Designing a minibinder against a DUF3211 protein

The target is a DUF3211 domain-containing protein from Sulfolobaceae, possibly a single domain of it, with this sequence: MEEKIELLGDGFDEKLVAIFSDPNFLLPNLLGAINVDFKENDFRAEVPMSLLFGKGTYVIYGKIISSLNSVIYVINVAGYGPDKGGKIRIDLQKGKVTINVNLSIPIEPINGRVIKSRIKEFKNKANELIRLERIKRKI

The site centres on the target's greasy Leu51, Leu52 and Phe53, in a loop flanked by strands carrying Met49, Lys55, Gly56 and Thr57. Tyr80, Pro106 and Ile107 lie in neighbouring loops.

The starting binder is helical and 81 residues long: MTPEDRRALRELERLYRRFRETGDPAYIRAFLRRARPLVRKYVGEEGLFSVAYAEQLERQGKVKDFFRDFGRNMIRFFRNQ

Co-folded model of the target and the binder:
């Protein structure tokens, strides 16, 4: 699945790298992830999914690569074949945050819509979530 | 659904009932093993992902609460085929 969103905000700048490089912020709010573990640049989390006959989670893990004005999550899906995973790229510009999600996920015909819905929900709430994080982090 | 497939569905129903009566995960293992051909035929490869998910939970000793709904929903699905 592929999804791109843009967030506009007068106070947005490269200092937001600290927020977007934190998987405890990004993964729950963007993907609905739970049970996030983070050590240095490595993360692990669980993403809720629809099964054809029930509900479950899949495990994602990978690395976070940060630069001055971008954050990249390199994502793998545990135990569901070598082709599941992808990247989330966050580009930080003055007044604008661009988020590109490119993921191959389990049972994608159903769960692609589920993830797109979560990304849309995040877009609607993102400016408030970022504002609260900036206060918490004094940035 | 073929007569052979309907017989397989009745066996799944029997195994599900035995699990509900006894709590014995051996009935879950048998159910999942026998369900695989039917899931492949009527759902395809994506359905086998869901069976594998249940099998992994069974190996971890965490399948019982999950299977109560999963097994029932699978039986309902096949009854409508």
């Amino acid at each position: 699945m592929e999804e791109k969103i843009e967030l506009l905000g007068d106070g947005f700048d490269e200092k937001l790298v600290a927020i977007f490089s934190d998987p405890n912020f990004l993964l729950p709010n963007l993907l609905g992830a739970i049970n996030v573990d983070f050590k240095e640049n490595d993360f692990r989390a669980e993403v809720p999914m629809s099964l054809l006959f029930g509900k479950g989670t899949y495990v994602i893990y990978g690395k976070i690569i940060s630069s001055l004005n971008s954050v990249i999550y390199v994502i793998n899906v545990a135990g569901y074949g070598p082709d599941k995973g992808g990247k989330i790229r966050i580009d930080l510009q003055k007044g604008k945050v661009t988020i590109n999600v490119n993921l191959s996920i389990p049972i994608e015909p159903i769960n692609g819509r589920v993830i797109k819905s979560r990304i849309k929900e995040f877009k609607n709430k993102a400016n408030e979530l970022i504002r609260l994080e900036r206060i918490k982090r004094k940035i | 659904m073929t007569p052979e497939d309907r017989r397989a569905l009745r066996e799944l129903e029997r195994l599900y009932r035995r699990f509900r009566e006894t709590g014995d995960p051996a009935y879950i293992r048998a159910f999942l093993r026998r369900a695989r051909p039917l899931v492949r035929k009527y759902v395809g490869e994506e359905g086998l992902f869901s069976v594998a998910y249940a099998e992994q939970l069974e190996r971890q000793g965490k399948v019982k609460d999950f299977f109560r709904d999963f097994g029932r929903n699978m039986i309902r699905f096949f009854r409508n085929q």

All structures and outcomes here are model predictions, so experiments might show different binding effects. Each mutant is compared with the parent, the best design so far.

Q: How does S50V+F70S+F77T compare with the starting design?

A: It scores below the start and has no reliable placement on the target. In the parent, Ser50 in helix 3 meets target Leu51, while Phe70 and Phe77 in helix 4 lie against target Phe53. Trading those rings for small polar groups probably uncovers Phe53, though no substitution is isolated.

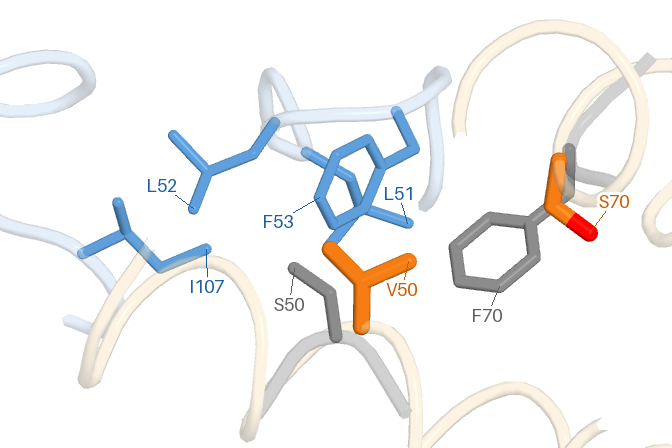
S50V and F70S, overlaid on the parent's pose near target Leu51 and Phe53, with old side chains gray, new ones orange and target residues blue. Throughout, dashed lines are the polar contacts of just the one model drawn; the text follows the consensus of the predictions, so the two can differ.

Q: What does F49Y+N73F+F77M do?

A: This mutant scores below the parent, and its pose is uncertain. Binder Phe49, in helix 3, normally touches target Met49, Leu51, Tyr80, Pro106 and Ile107. Binder Asn73, in helix 4, hydrogen bonds to the backbone of target Phe53, which a phenylalanine side chain cannot do. That loss, the added hydroxyl at 49 or the missing ring at 77 could each contribute.

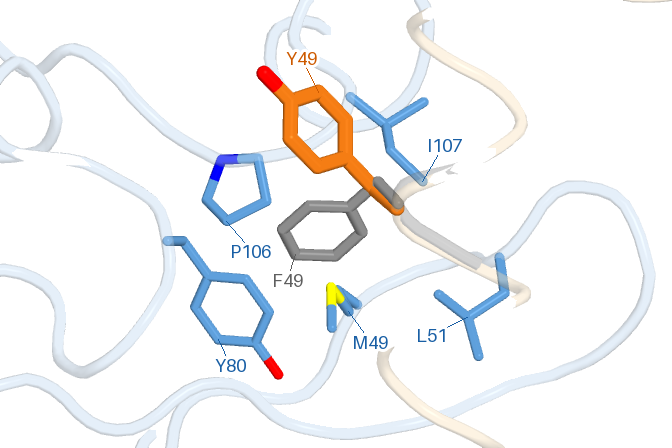
F49Y, overlaid on the parent's pose near target Met49, Tyr80 and Ile107.

Q: How does F66I fare?

A: It scores below the parent, with no dependable pose. Binder Phe66 reaches from helix 4 to target Leu51. Isoleucine is also hydrophobic, but its shorter, branched shape may not span the gap.

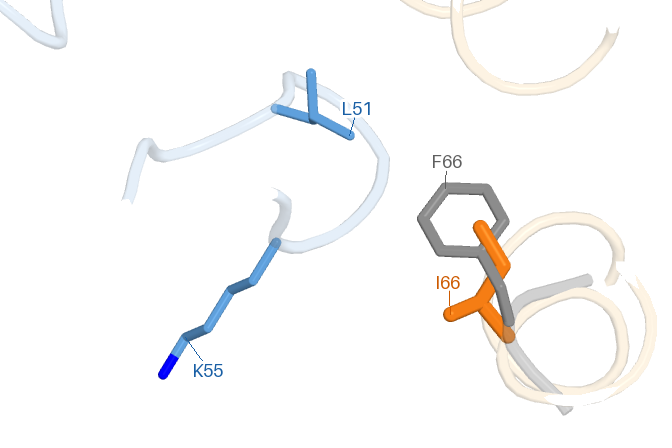
F66I, overlaid on the parent's pose near target Leu51 and Lys55.

Q: What about F49I+S50T+F77Y?

A: The combination scores below the parent and cannot be placed with confidence. It alters two binder residues that touch target Leu51 and adds a hydroxyl to the ring beside target Phe53. The contacts do not reveal which change is responsible.

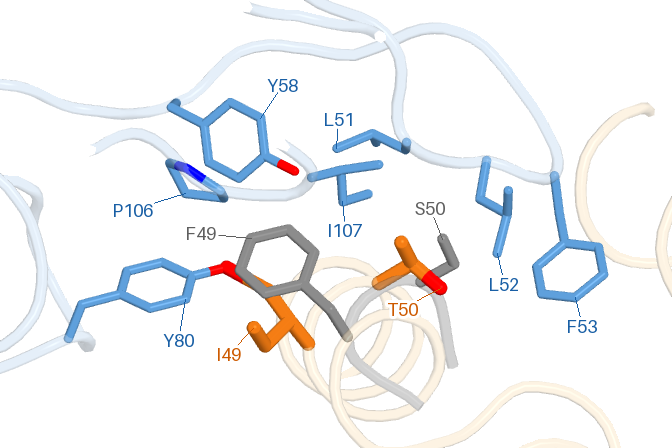
F49I and S50T beside target Leu51, Tyr80 and Ile107.

Q: What is the effect of M74T?

A: The mutant scores below the parent, and its position is unresolved. Binder Met74, in helix 4, lays a long, flexible side chain against target Phe53. Threonine probably falls short of the ring, and it is also less suited to a helix.

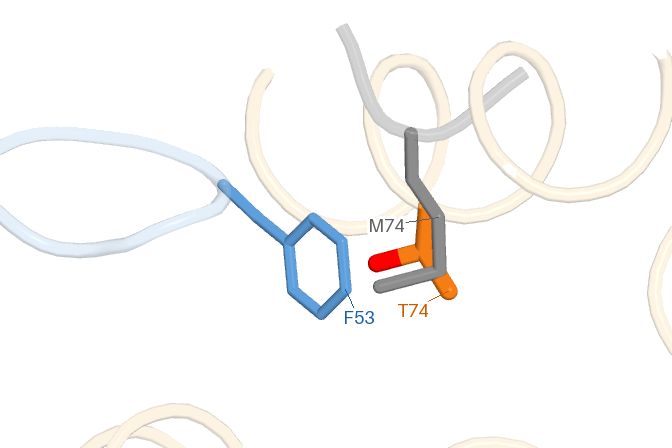
M74T beside target Phe53.

Q: How does F70Y compare?

A: It scores above the parent and replaces it. Binder Tyr70 rests against target Phe53 just as phenylalanine does, preserving the aromatic contact. No hydrogen bond to the target appears for the new hydroxyl, so the contacts leave the gain unexplained.

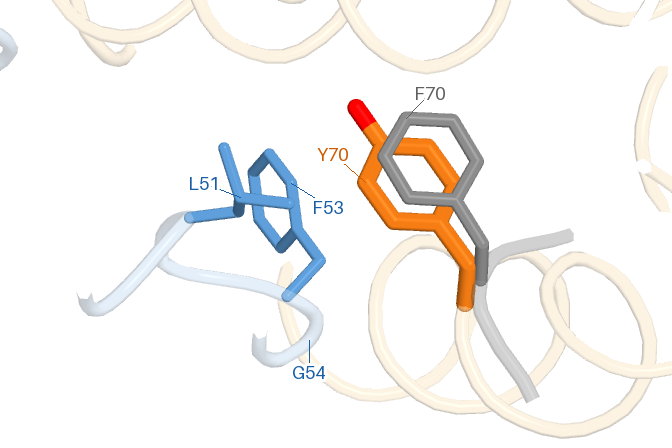
F70Y beside target Leu51, Phe53 and Gly54.

Q: What happens with V43K?

A: This mutant scores far below the parent and has no trustworthy pose. Binder Val43, in helix 2, only grazes target Leu52 and Phe53. Lysine probably brings too much length and charge to this greasy edge.

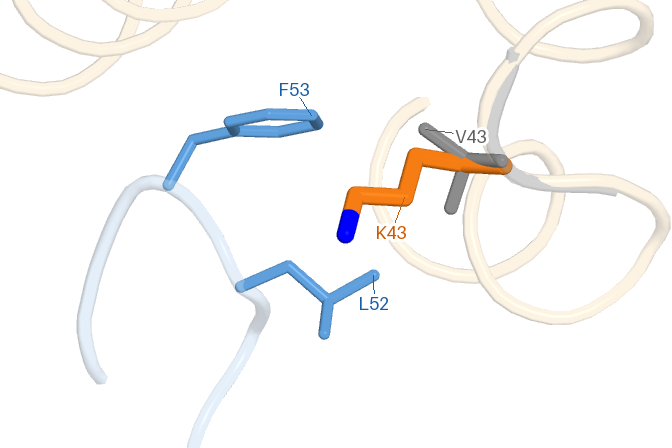
V43K, overlaid on the parent's pose near target Leu52 and Phe53.

Q: How does F49I fare alone?

A: It scores above the parent and is carried forward. Binder Ile49 keeps the contacts with target Tyr80 and Ile107 but gives up those with target Met49 and Pro106. Meanwhile binder Glu46 gains a hydrogen bond to the Ile107 backbone, suggesting that the smaller side chain lets helix 3 settle differently. The earlier triple containing F49I may therefore have suffered from its other substitutions.

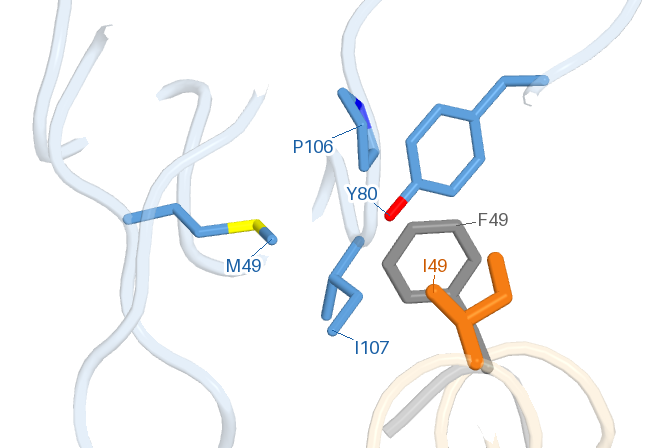
F49I beside target Met49, Tyr80, Pro106 and Ile107.

Q: What does I28V+V43A+G47I do?

A: The trio scores far above the parent, and all three substitutions are kept. Binder Gly47, in helix 3, hardly reaches target Leu52, whereas Ile47 presses against both Leu52 and Phe53. In helix 2, position 43 still only brushes that pair, and position 28 has no lasting target contact before or after. The new hydrophobic contact is the likeliest cause, perhaps with Ala43 making room, but G47I is not tested alone.

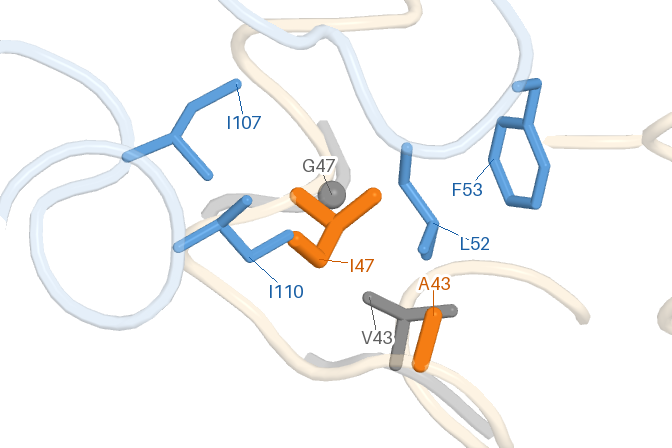
G47I and V43A beside target Leu52 and Phe53.

Q: How does I49K compare?

A: It scores far below the parent. Binder Lys49 retains target Tyr80 but loses Ile107, and binder Tyr53 loses both target Met49 and its hydrogen bond to the Thr57 backbone. Binder Glu46 shifts from Ile107 to Pro106 and a hydrogen bond with Tyr80, while binder Ile47 picks up Ile107. A charge in this largely nonpolar patch is plausibly costly.

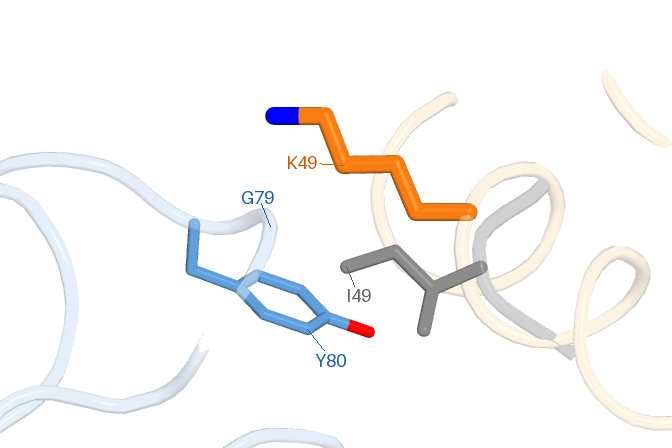
I49K beside target Gly79 and Tyr80, with the parent overlaid on the new pose.

Q: And I49M?

A: This one scores about level with the parent, so Ile49 stays. The binder's new methionine touches target Gly79 and Tyr80 instead of Tyr80 and Ile107. Binder Tyr53 loses the same contacts as in the lysine mutant, though it now leans on target Thr57. Since a similar rearrangement is tolerated here, lysine's charge looks the likelier reason for its drop.

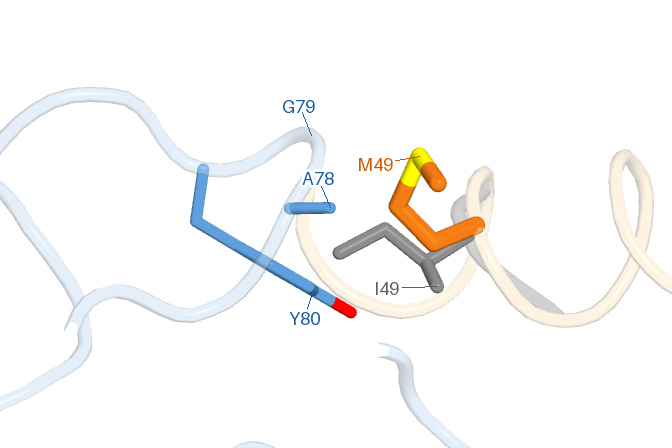
I49M beside target Gly79 and Tyr80, with the parent overlaid on the new pose.

Q: What comes of E46D+S50I+F66I?

A: The mutant scores far below the parent, without a settled pose. In the parent, Glu46 lies against target Ile107, and Ser50 hydrogen bonds to the backbone of target Leu51. Aspartate shortens the reach at 46, isoleucine removes the hydroxyl at 50, and F66I is already unfavorable alone in the starting design. Their shares cannot be separated.

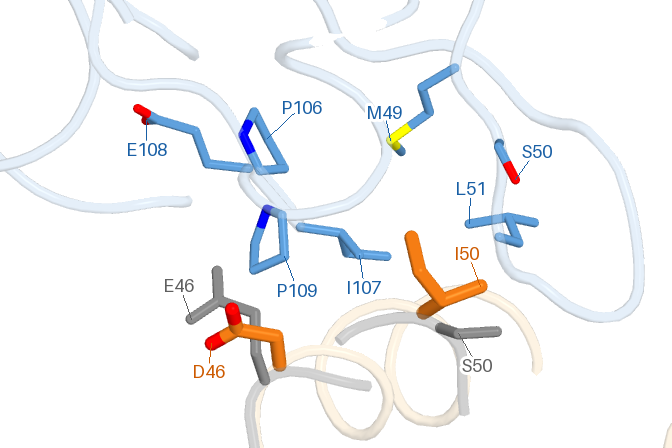
S50I and E46D, overlaid on the parent's pose near target Leu51, Pro106 and Ile107.

Q: How does F66Y fare?

A: It scores far below the parent. Binder Tyr66 leaves target Leu51 to touch target Lys55 and hydrogen bond to its backbone. Binder Ile47 gains target Ile107, while binder Tyr53 loses target Met49 and its bond to Thr57. Those shifts also occur harmlessly with I49M, so the lost Leu51 contact is the better suspect, and the new hydrogen bond apparently cannot repay it.

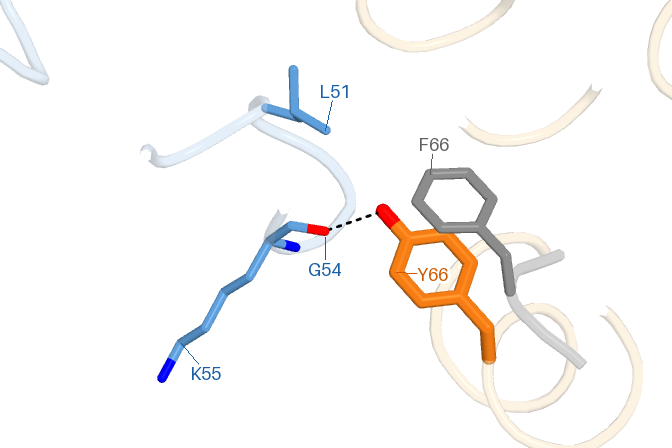
F66Y beside target Leu51, Gly54 and Lys55.

Q: What is the result of E46Y+F66I+D69F?

A: The set scores far below the parent and yields no credible placement. Large rings replace binder Glu46, next to target Ile107, and binder Asp69, which only skims target Phe53 from helix 4. Because Phe66 is also removed from beside target Leu51, this says little about either new ring.

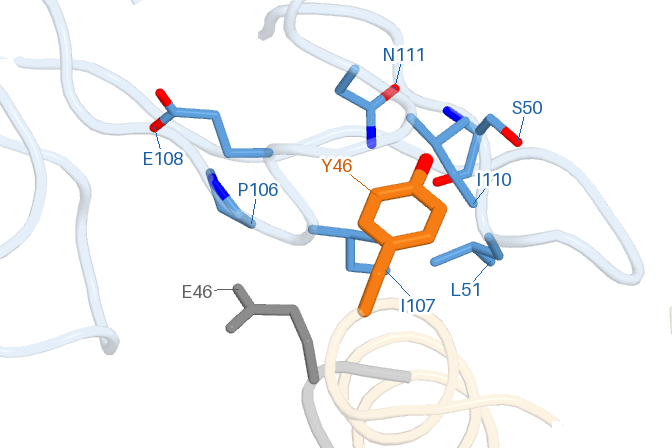
E46Y, overlaid on the parent's pose near target Pro106, Ile107 and Glu108.

Q: What about A43E+S50D+F66L?

A: This mutant scores far below the parent, with its pose in doubt. It introduces negative charges at binder positions next to target Leu51, Leu52 and Phe53, and removes the Phe66 ring. Burying charge against those side chains is probably unfavorable, although any of the substitutions could matter.

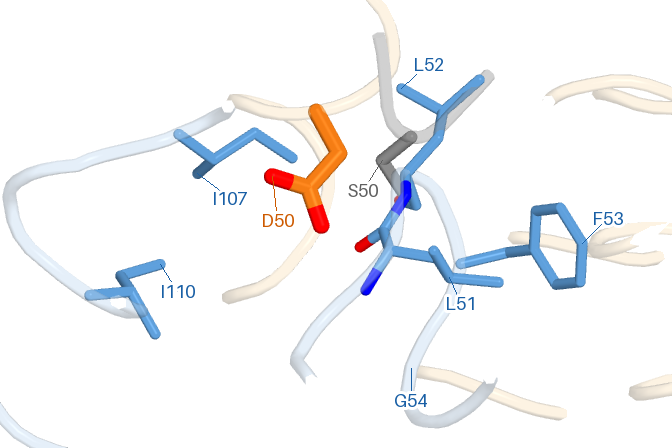
S50D beside target Leu51, Leu52 and Phe53.

Q: What does Y53E do?

A: It scores far below the parent, and no firm pose emerges. Binder Tyr53, in helix 3, spreads across target Met49, Leu51 and Gly56 and hydrogen bonds to the Thr57 backbone. Glutamate likely cannot supply that broad nonpolar surface or the same polar reach.

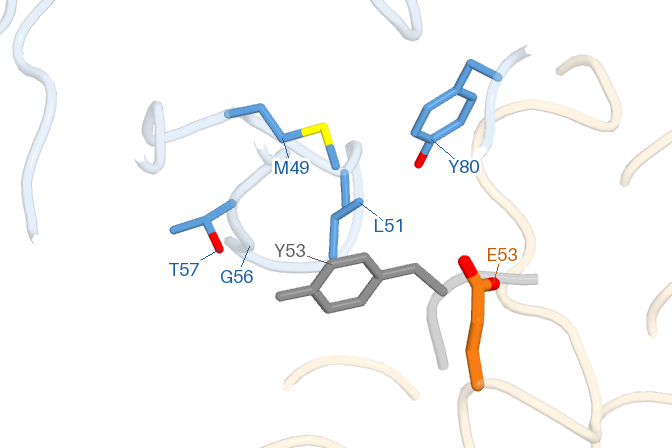
Y53E, overlaid on the parent's pose near target Met49, Leu51, Gly56 and Thr57.

Q: How does Y70D compare?

A: Aspartate scores far below the parent's tyrosine and leaves the placement uncertain. A short, charged group replaces the binder ring that lies against target Phe53. As both phenylalanine and tyrosine make that contact, the ring seems to be what this position needs.

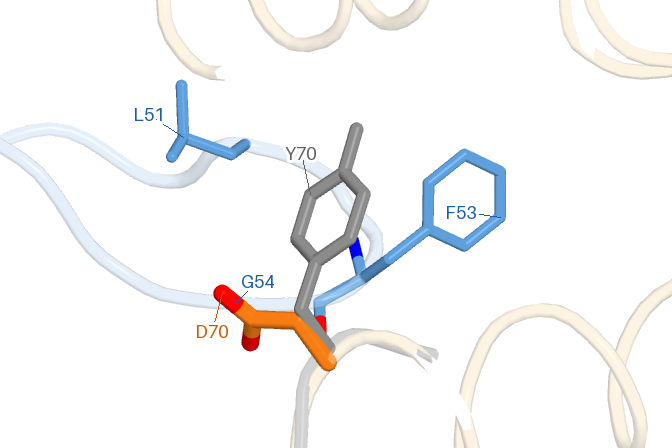
Y70D, overlaid on the parent's pose near target Leu51, Phe53 and Gly54.

Q: What happens with F66R?

A: The mutant scores far below the parent and lacks a reliable pose. Arginine puts a positive charge where binder Phe66 meets target Leu51, near target Lys55. Together with the isoleucine and tyrosine results, this suggests a need for a ring with no polar tip.

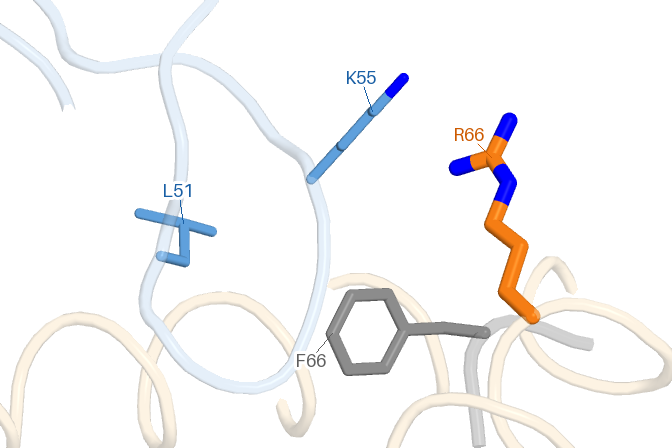
F66R, overlaid on the parent's pose near target Leu51 and Lys55.

The best design carries I28V+V43A+G47I+F49I+F70Y and scores far above the start, with a confidently predicted interface: MTPEDRRALRELERLYRRFRETGDPAYVRAFLRRARPLVRKYAGEEILISVAYAEQLERQGKVKDFFRDYGRNMIRFFRNQ

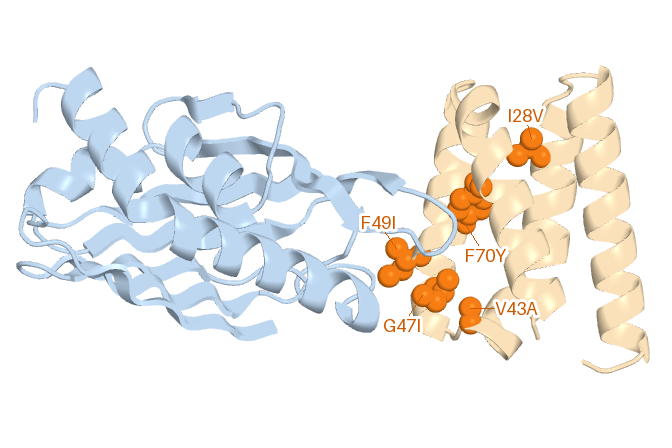
The whole final complex, with the target pale blue, the binder pale orange and side chains that differ from the start as orange spheres.

The predictions favor a binder that wraps the target's Leu51 to Phe53 loop in hydrophobic side chains. Target Phe53 is surrounded by binder Val39, Ile47, Met74, Phe77 and a ring at 70, preferably tyrosine, with Ile47 also covering target Leu52. Target Leu51 is met by binder Ser50, Tyr53 and Phe66, where phenylalanine beats every alternative tried. Beside target Tyr80, binder position 49 favors isoleucine or methionine, while binder Glu46 rests against target Ile107.

Binder Ser50, Tyr53 and Asn73 add modelled hydrogen bonds to the backbones of target Leu51, Thr57 and Phe53, respectively, although Ser50 and Asn73 are never changed alone. The predictions argue against lysine at binder 43 or 49, acidic replacements for the rings at 53 and 70, threonine at 74, and a shorter, hydroxyl-bearing or charged side chain at 66.